# Shaping a minibinder against a MobA/VirD2-like nuclease domain

The target is a bacterial MobA/VirD2-like nuclease domain-containing protein: MKGMNRIKRGTGFRGALDYVFGRDAAHKDEPGELIGGNMSGTDVRQLSREFAAVRALRPDIGKPVWHNSLRLPAGETLPPERWKTLCDDYMQRMGFTPDHPRCYVMHNDAQGQHIHVLASRVSATGAV

The starting design was a 65-residue minibinder: MDVADLSDEEMVDRGLEALAELLEDADAEGYTISPEQMARFRRENKERARRTGGREPPVFYFSIR

Modelled complex:
């Protein structure tokens, strides 16, 4: 079962977007809300196209997707604007520049409010 | 080092450090992550990655007030 093509790294940006917007079985009853980032798109299709355009600048990068969740305990919440400010600061400290596409998708479930950060590890670097 | 060049484990470490720094700088609002919590997050995220083949993202917990 371990042919070379089957060892390639996991989901592309579209699969990650489906996950973070709650379009898979794990999140189907917890739709995500896009609350921040630096991208123009507002849905999975548009965001996927924007990520794909940047990915094409460095096709040699095998792991272009960064996906991470930040979670609060049950009973704690932040308003969307505070989440956006926190995520922008977090991304900067991680070393992402303004030219790295990213979007932030907020969820609530029984275990608490959380955010999904989805970002490109490939920078747009003025290619546009 | 460019984020495109880091391993997945290095990215997780970078994210935990970034979150800890952010929370420390905002300490007037009472946000913290203890060293024990940091160690637990590293362990739990390694196990999640192994168990799911990387399909589930790393999850970092923090508390506000």
């Amino acid at each position: 079962m371990k042919g070379m093509n089957r060892i390639k790294r996991g989901t592309g940006f579209r699969g990650a977007l489906d996950y973070v917007f709650g379009r898979d079985a794990a999140h189907k009853d917890e739709p995500g809300e896009l609350i921040g980032g630096n991208m123009s798109g507002t849905d999975v299709r548009q965001l996927s196209r924007e990520f794909a355009a940047v990915r094409a600048l460095r096709p040699d990068i095998g792991k272009p997707v960064w996906h991470n969740s930040l979670r609060l305990p049950a009973g704690e919440t932040l308003p969307p604007e505070r989440w956006k400010t926190l995520c922008d600061d977090y991304m900067q400290r991680m070393g992402f520049t303004p030219d790295h596409p990213r979007c932030y998708v907020m969820h609530n479930d029984a275990q608490g409010q959380h955010i999904h950060v989805l970002a490109s590890r490939v920078s747009a670097t003025g290619a546009v | 080092m460019d984020v495109a060049d880091l391993s997945d484990e290095e990215m997780v470490d970078r994210g935990l450090e970034a979150l800890a720094e952010l929370l420390e700088d905002a300490d007037a609002e009472g946000y913290t992550i203890s060293p024990e919590q940091m160690a637990r997050f590293r362990r739990e995220n390694k196990e999640r990655a192994r168990r799911t083949g990387g399909r589930e993202p790393p999850v970092f917990y923090f508390s506000i007030r």

The site had three parts. The binder's N-terminal loop and the start of helix 1 met target K63, W66, F96 and R121. The rest of that helix lay against a target helix bearing L86, D89, Y90, R93 and M94. Near its C-terminus, the binder paired a short strand with the target strand running from W66 to L72.

All structures and binding effects described here are computed estimates, which only experiments could confirm. Each trial was compared with the baseline, the best design up to that point.

## Helix 1 and the paired strand

Trial 1, D25E/E29V, left predicted affinity essentially unchanged. In helix 1, the longer E25 kept the salt bridge to target R93, though it no longer lay against that side chain. Loop position 29 made no consistent contact as either residue. The starting design remained the baseline.

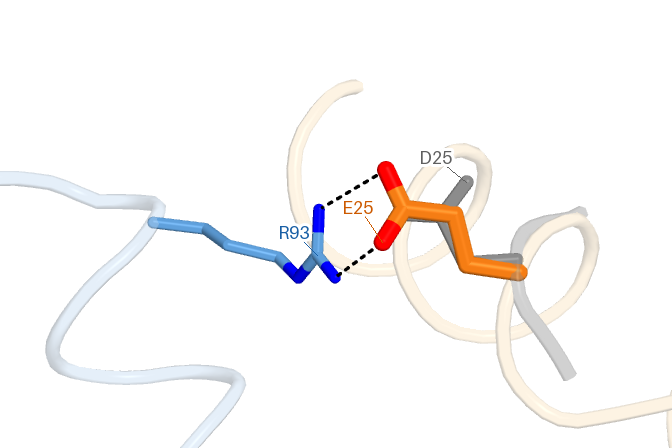
D25E beside target R93, with the old side chain in gray, the new one in orange and target residues in blue. These views use one predicted model apiece and draw its polar contacts as dashes; the discussion ignores those that don't recur across predictions.

Trial 2, P58S/F62I, was also predicted to be neutral and was not kept. Serine supplies the backbone NH that proline lacks, and S58 added a strand hydrogen bond to target H67. Just past the strand, the smaller I62 still reached target L72 and W83 but lost L70 and L86. The two effects may have offset each other.

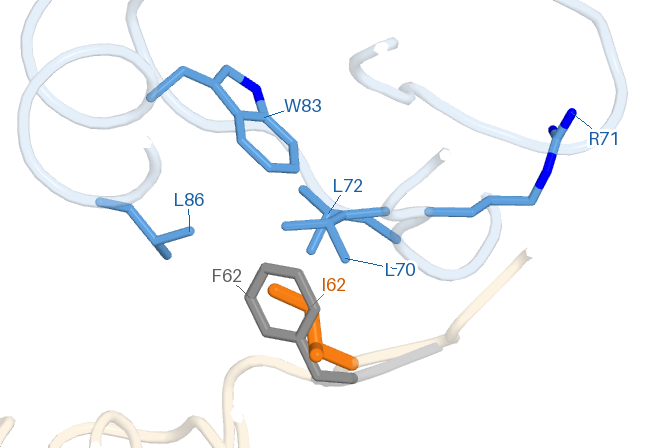
F62I among target L70, R71, L72, W83 and L86.

In trial 3, M11Y/L22Y was predicted to impair binding. Both positions lie in helix 1. Y11 kept the methionine's partners, reached target M94 and hydrogen-bonded to target R121, but binder V3 lost its own bond to that arginine. Y22 gave up target Y90 and R93. Rigid rings may have fitted less well than the flexible aliphatic chains they replaced.

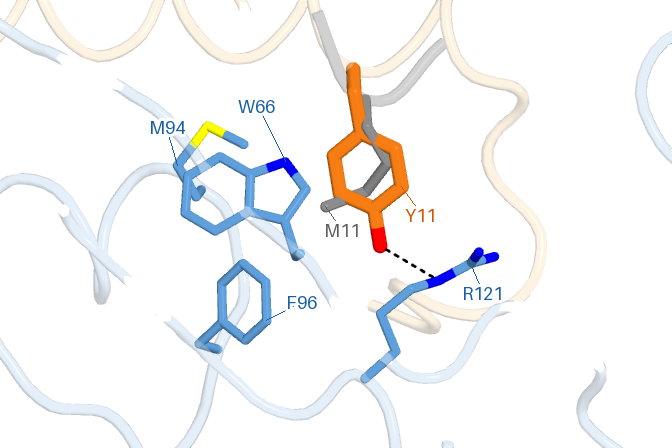
M11Y with target W66, M94, F96 and R121.

Trial 4, L22A/P58V, produced a predicted gain and became the baseline. Valine favors strands, and V58 both bonded to the backbone of target H67 and rested against target W66, a contact serine had not made. A22 lost target L86 and R93, while binder L19 and L23 reached target L70 and L86, respectively. The improved strand is a plausible explanation, although neither mutation was tested alone.

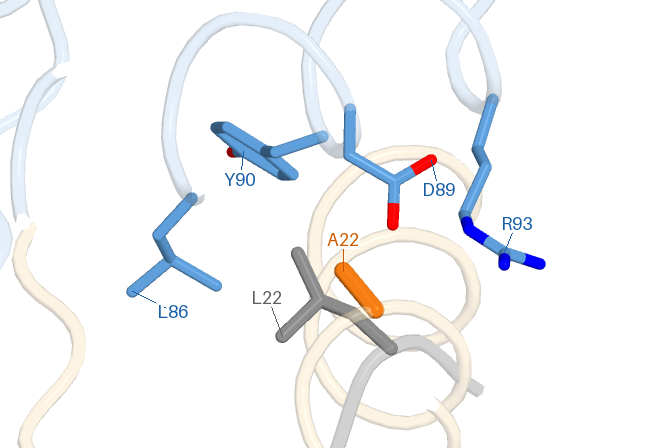
L22A facing target L86, D89, Y90 and R93.

With R14L/A22L in trial 5, predicted affinity fell sharply. The complex could not be modelled reliably, so no new contacts could be read. Binder R14 had lain against target M94 and hydrogen-bonded to its backbone, which a leucine side chain cannot do. Because leucine had already fitted at position 22 in the starting design, its size alone seemed an unlikely cause.

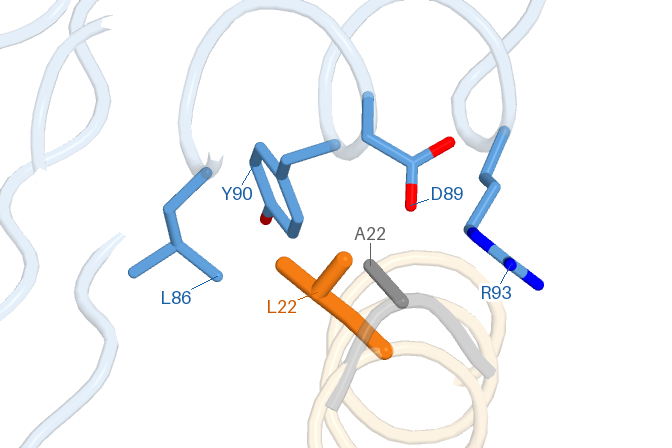
A22L near target L86, D89, Y90 and R93.

Trial 6, V58H/V59G, gave a large predicted loss. The binder moved, H58 and G59 only grazed the target, and the backbone bonds from position 58 to target H67, N68 and S69 disappeared. Replacing adjacent valines, one with flexible glycine, probably loosened the strand. Even the distant binder V3 lost target F96 and R121.

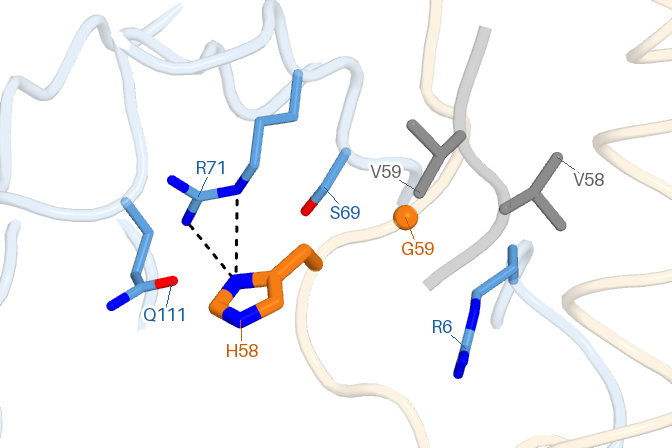
V58H/V59G with target R6, S69, R71 and Q111, the old binder laid onto the new pose.

## The N-terminal loop and helix 1

In trial 7, L6W/D8M was expected to be a much weaker binder. Binder D8, at the start of helix 1, had formed salt bridges with target K63 and R121, and uncharged M8 found no lasting partner. In the preceding loop, W6 met target M94 and no longer made a backbone bond to R121. The binder settled differently, consistent with the loss of polar anchors.

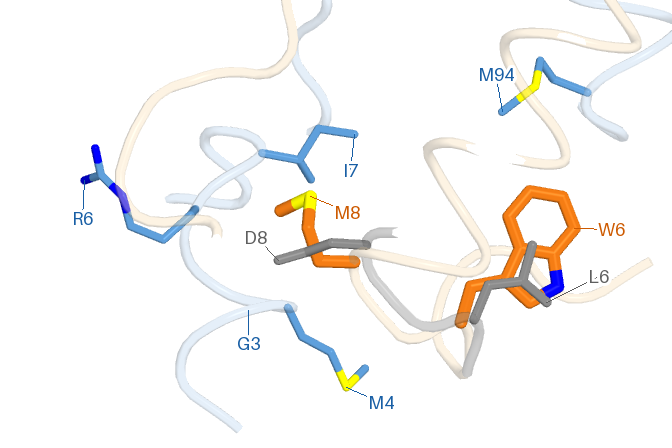
L6W/D8M with target G3, M4, R6, I7 and M94, the old binder laid onto the new pose.

Predicted affinity was also far lower for D2E/M11F in trial 8. E2 reached target V128, while F11 kept target W66 and gained M94 but lost F96 and R121. Binder V3 and L6 both lost their backbone bonds to target R121, although A4 gained one. As with tyrosine, a ring at position 11 may have disturbed the neighboring loop.

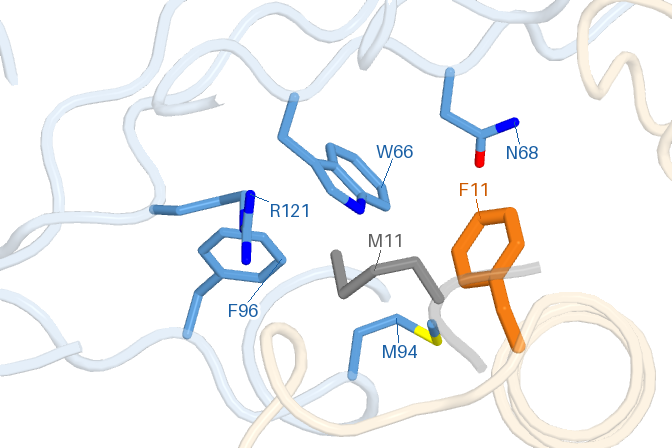
M11F with target W66, N68, M94, F96 and R121.

Trial 9, R14L/L23F, was predicted to impair binding severely. L14 stayed against target M94 without the arginine's hydrogen bond, and F23 added target L78 to its contact with L86. These local changes looked modest, yet the binder was displaced and its V3 lost target G95 and R121. The contacts did not reveal which mutation caused the movement.

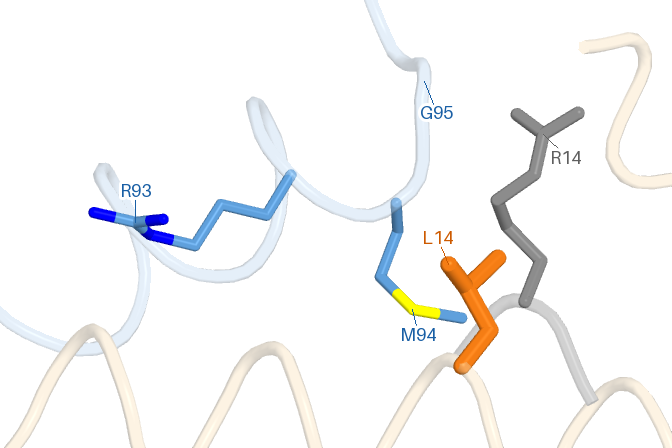
R14L beside target R93, M94 and G95.

V3I/S7E, in trial 10, brought another large predicted loss. Binder V3 had nestled against target G95, F96 and R121, but the slightly larger I3 retained only F96. E7, replacing a serine with no regular partner, merely brushed target R9. The binder shifted and its D8 lost the salt bridge to target K63, suggesting that this loop had little room for adjustment.

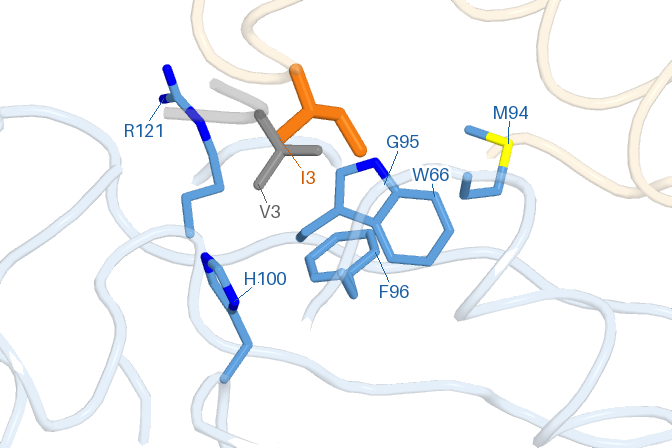
V3I with target W66, M94, G95, F96, H100 and R121.

For A4G/L19S in trial 11, predicted affinity decreased steeply, and no dependable bound arrangement emerged. Binder A4 had touched target I61, and L19 had linked helix 1 to target L70 and Y90. Glycine adds flexibility and serine offers little nonpolar surface, so either could have undermined the interface.

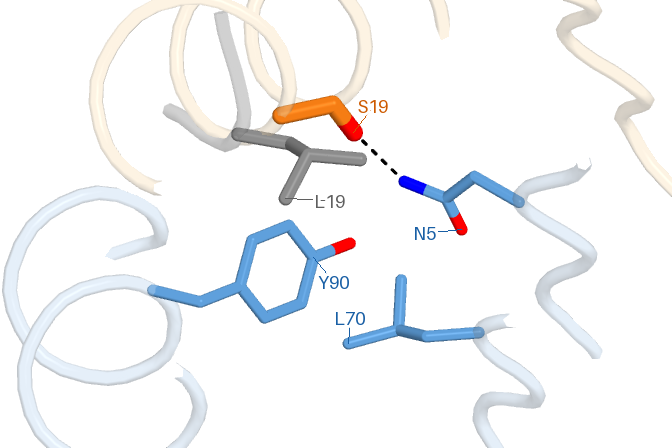
L19S near target N5, L70 and Y90.

## The loops and the strand

Trial 12, Y31D/F62L, was expected to bind far more weakly, and its placement on the target was uncertain. In the baseline, binder loop residue Y31 had covered target L78 and hydrogen-bonded to R82, while F62 sat among target L70, L72, W83 and L86. Isoleucine had been tolerated at position 62, which cast some suspicion on Y31D, though leucine's different shape could also have mattered.

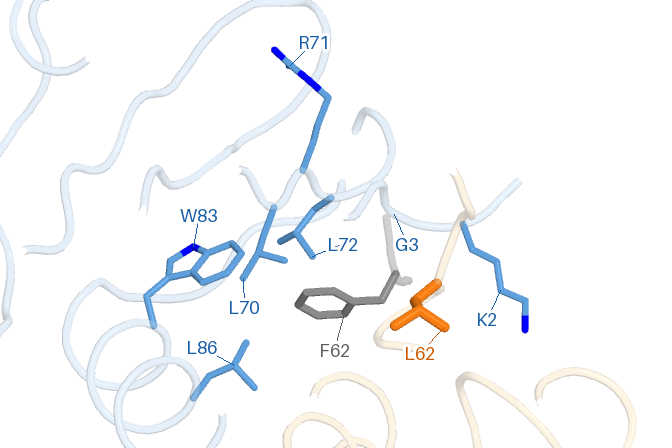
F62L with target K2, G3, L70, R71, L72, W83 and L86.

In trial 13, L6W/Y31R caused a large predicted loss. R31 made no persistent contact, perhaps because its positive charge was unwelcome near target R82. W6 again left target R121 for M94, this time with a backbone bond to target R9. The binder was repositioned, and its D8 lost target K63.

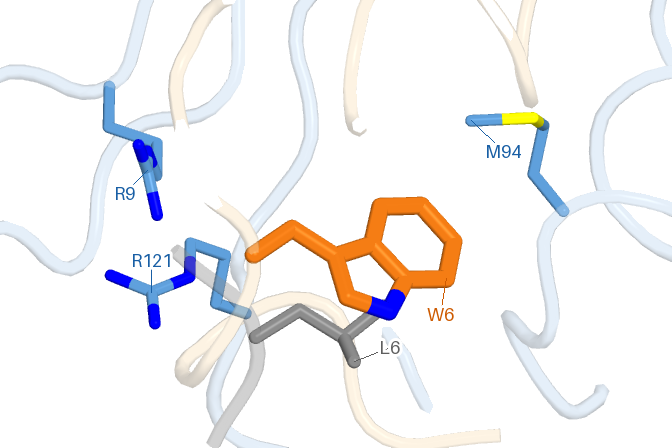
L6W with target R9, M94 and R121.

E29Q/V58A, in trial 14, lowered predicted affinity greatly. In this baseline binder E29 formed a salt bridge with target R82, which neutral Q29 scarcely reached. A58 lost target W66 and the backbone bond to H67. The starting design had also lacked those strand contacts, so the missing charge may have contributed.

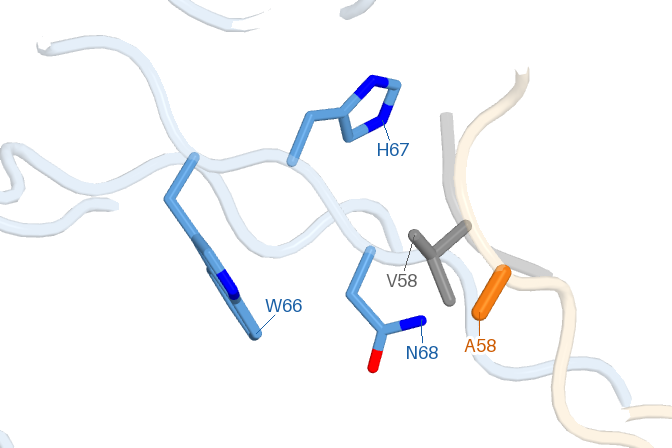
V58A beside target W66, H67 and N68.

Trial 15, L6D/L23I, was predicted to be far weaker and yielded no trustworthy model of the complex. Aspartate might seem a good match for target R121, but binder L6 had bonded to it through the backbone, and its side chain may have helped to shape the loop. At position 23, where leucine had touched target L86, isoleucine is less favorable in a helix. The baseline was still L22A/P58V.

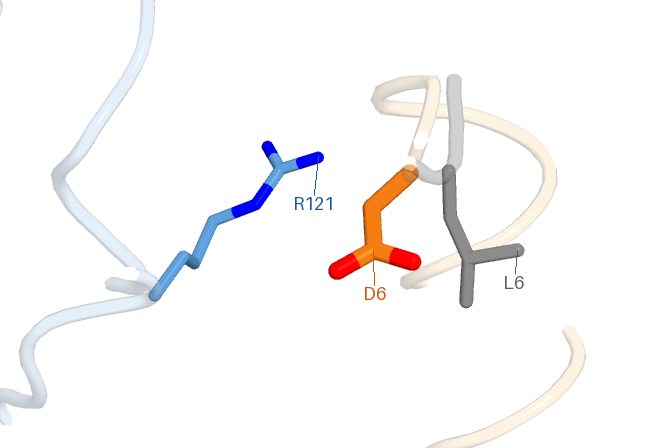
L6D near target R121, with the variant laid onto the earlier design's pose.

## Helices 1 and 2

Trial 16, A22L/F41D, produced a large predicted gain and became the baseline. The restored L22 again spanned target L86, D89, Y90 and R93, and binder G53 gained a backbone bond to target K63. Position 41, in helix 2, had no regular target contact before or after, so any effect was presumably indirect, through the binder's fold. A22L had also been present in the large predicted loss of trial 5, so it could not take the credit alone.

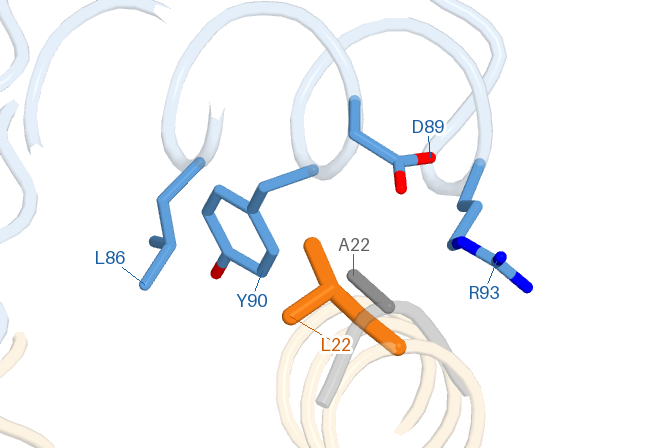
A22L against target L86, D89, Y90 and R93.

In trial 17, R14L/L23F increased predicted affinity and was kept. L14 again lay against target M94 without a hydrogen bond, and F23 only skimmed target L86. Elsewhere, binder A4 reached target I61 and L19 regained target L70, while S63 lost its bond to target E76. The same mutations had given a large predicted loss in trial 9, before L22 and D41 were in place. Their effect therefore depended on the background, for reasons the contacts did not settle.

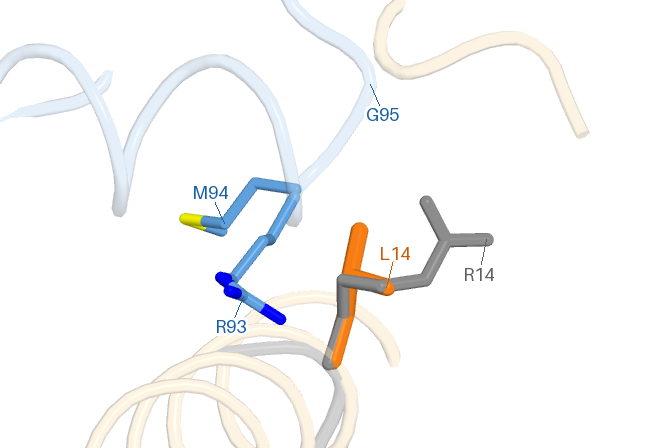
R14L next to target R93, M94 and G95.

## The assembled interface

The design from trial 17 was the best overall, differing from the start by R14L/L23F/F41D/P58V: MDVADLSDEEMVDLGLEALAELFEDADAEGYTISPEQMARDRRENKERARRTGGREPVVFYFSIR

Its interface was modelled with confidence, and its predicted affinity was far higher than that of the starting design.

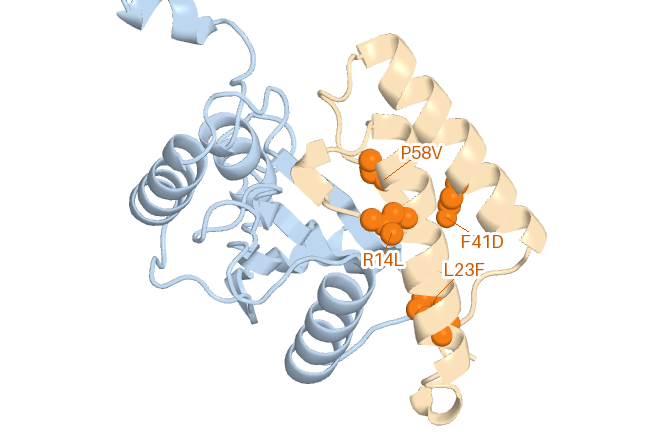
The final complex, with the target in pale blue, the binder in pale orange and side chains that differ from the start as orange spheres.

## What the target asks of a binder

The predictions favored a regular binder strand at positions 58 to 62, paired with target H67 to R71. Valine at 58 offered both a backbone NH and contact with target W66, while F62 covered the hydrophobic patch around target L72 and W83. Along helix 1, they favored aliphatic side chains: M11 against target W66 and F96, and A18, L19 and L22 around target Y90. L14 and F23 were favored only with L22 and D41 present.

At the edges, the predictions favored acidic binder residues at 8, 25 and 29, facing target K63, R93 and R82, with Y31 beside target L78 and R82. They also favored keeping binder V3 and L6, whose backbones held target R121.

Rings at position 11, glycine in the strand, small polar residues at 19, charges at 31 and replacements of L6 or D8 all accompanied predicted losses. Each was tested alongside another mutation, so these are changes to be wary of rather than individually established causes.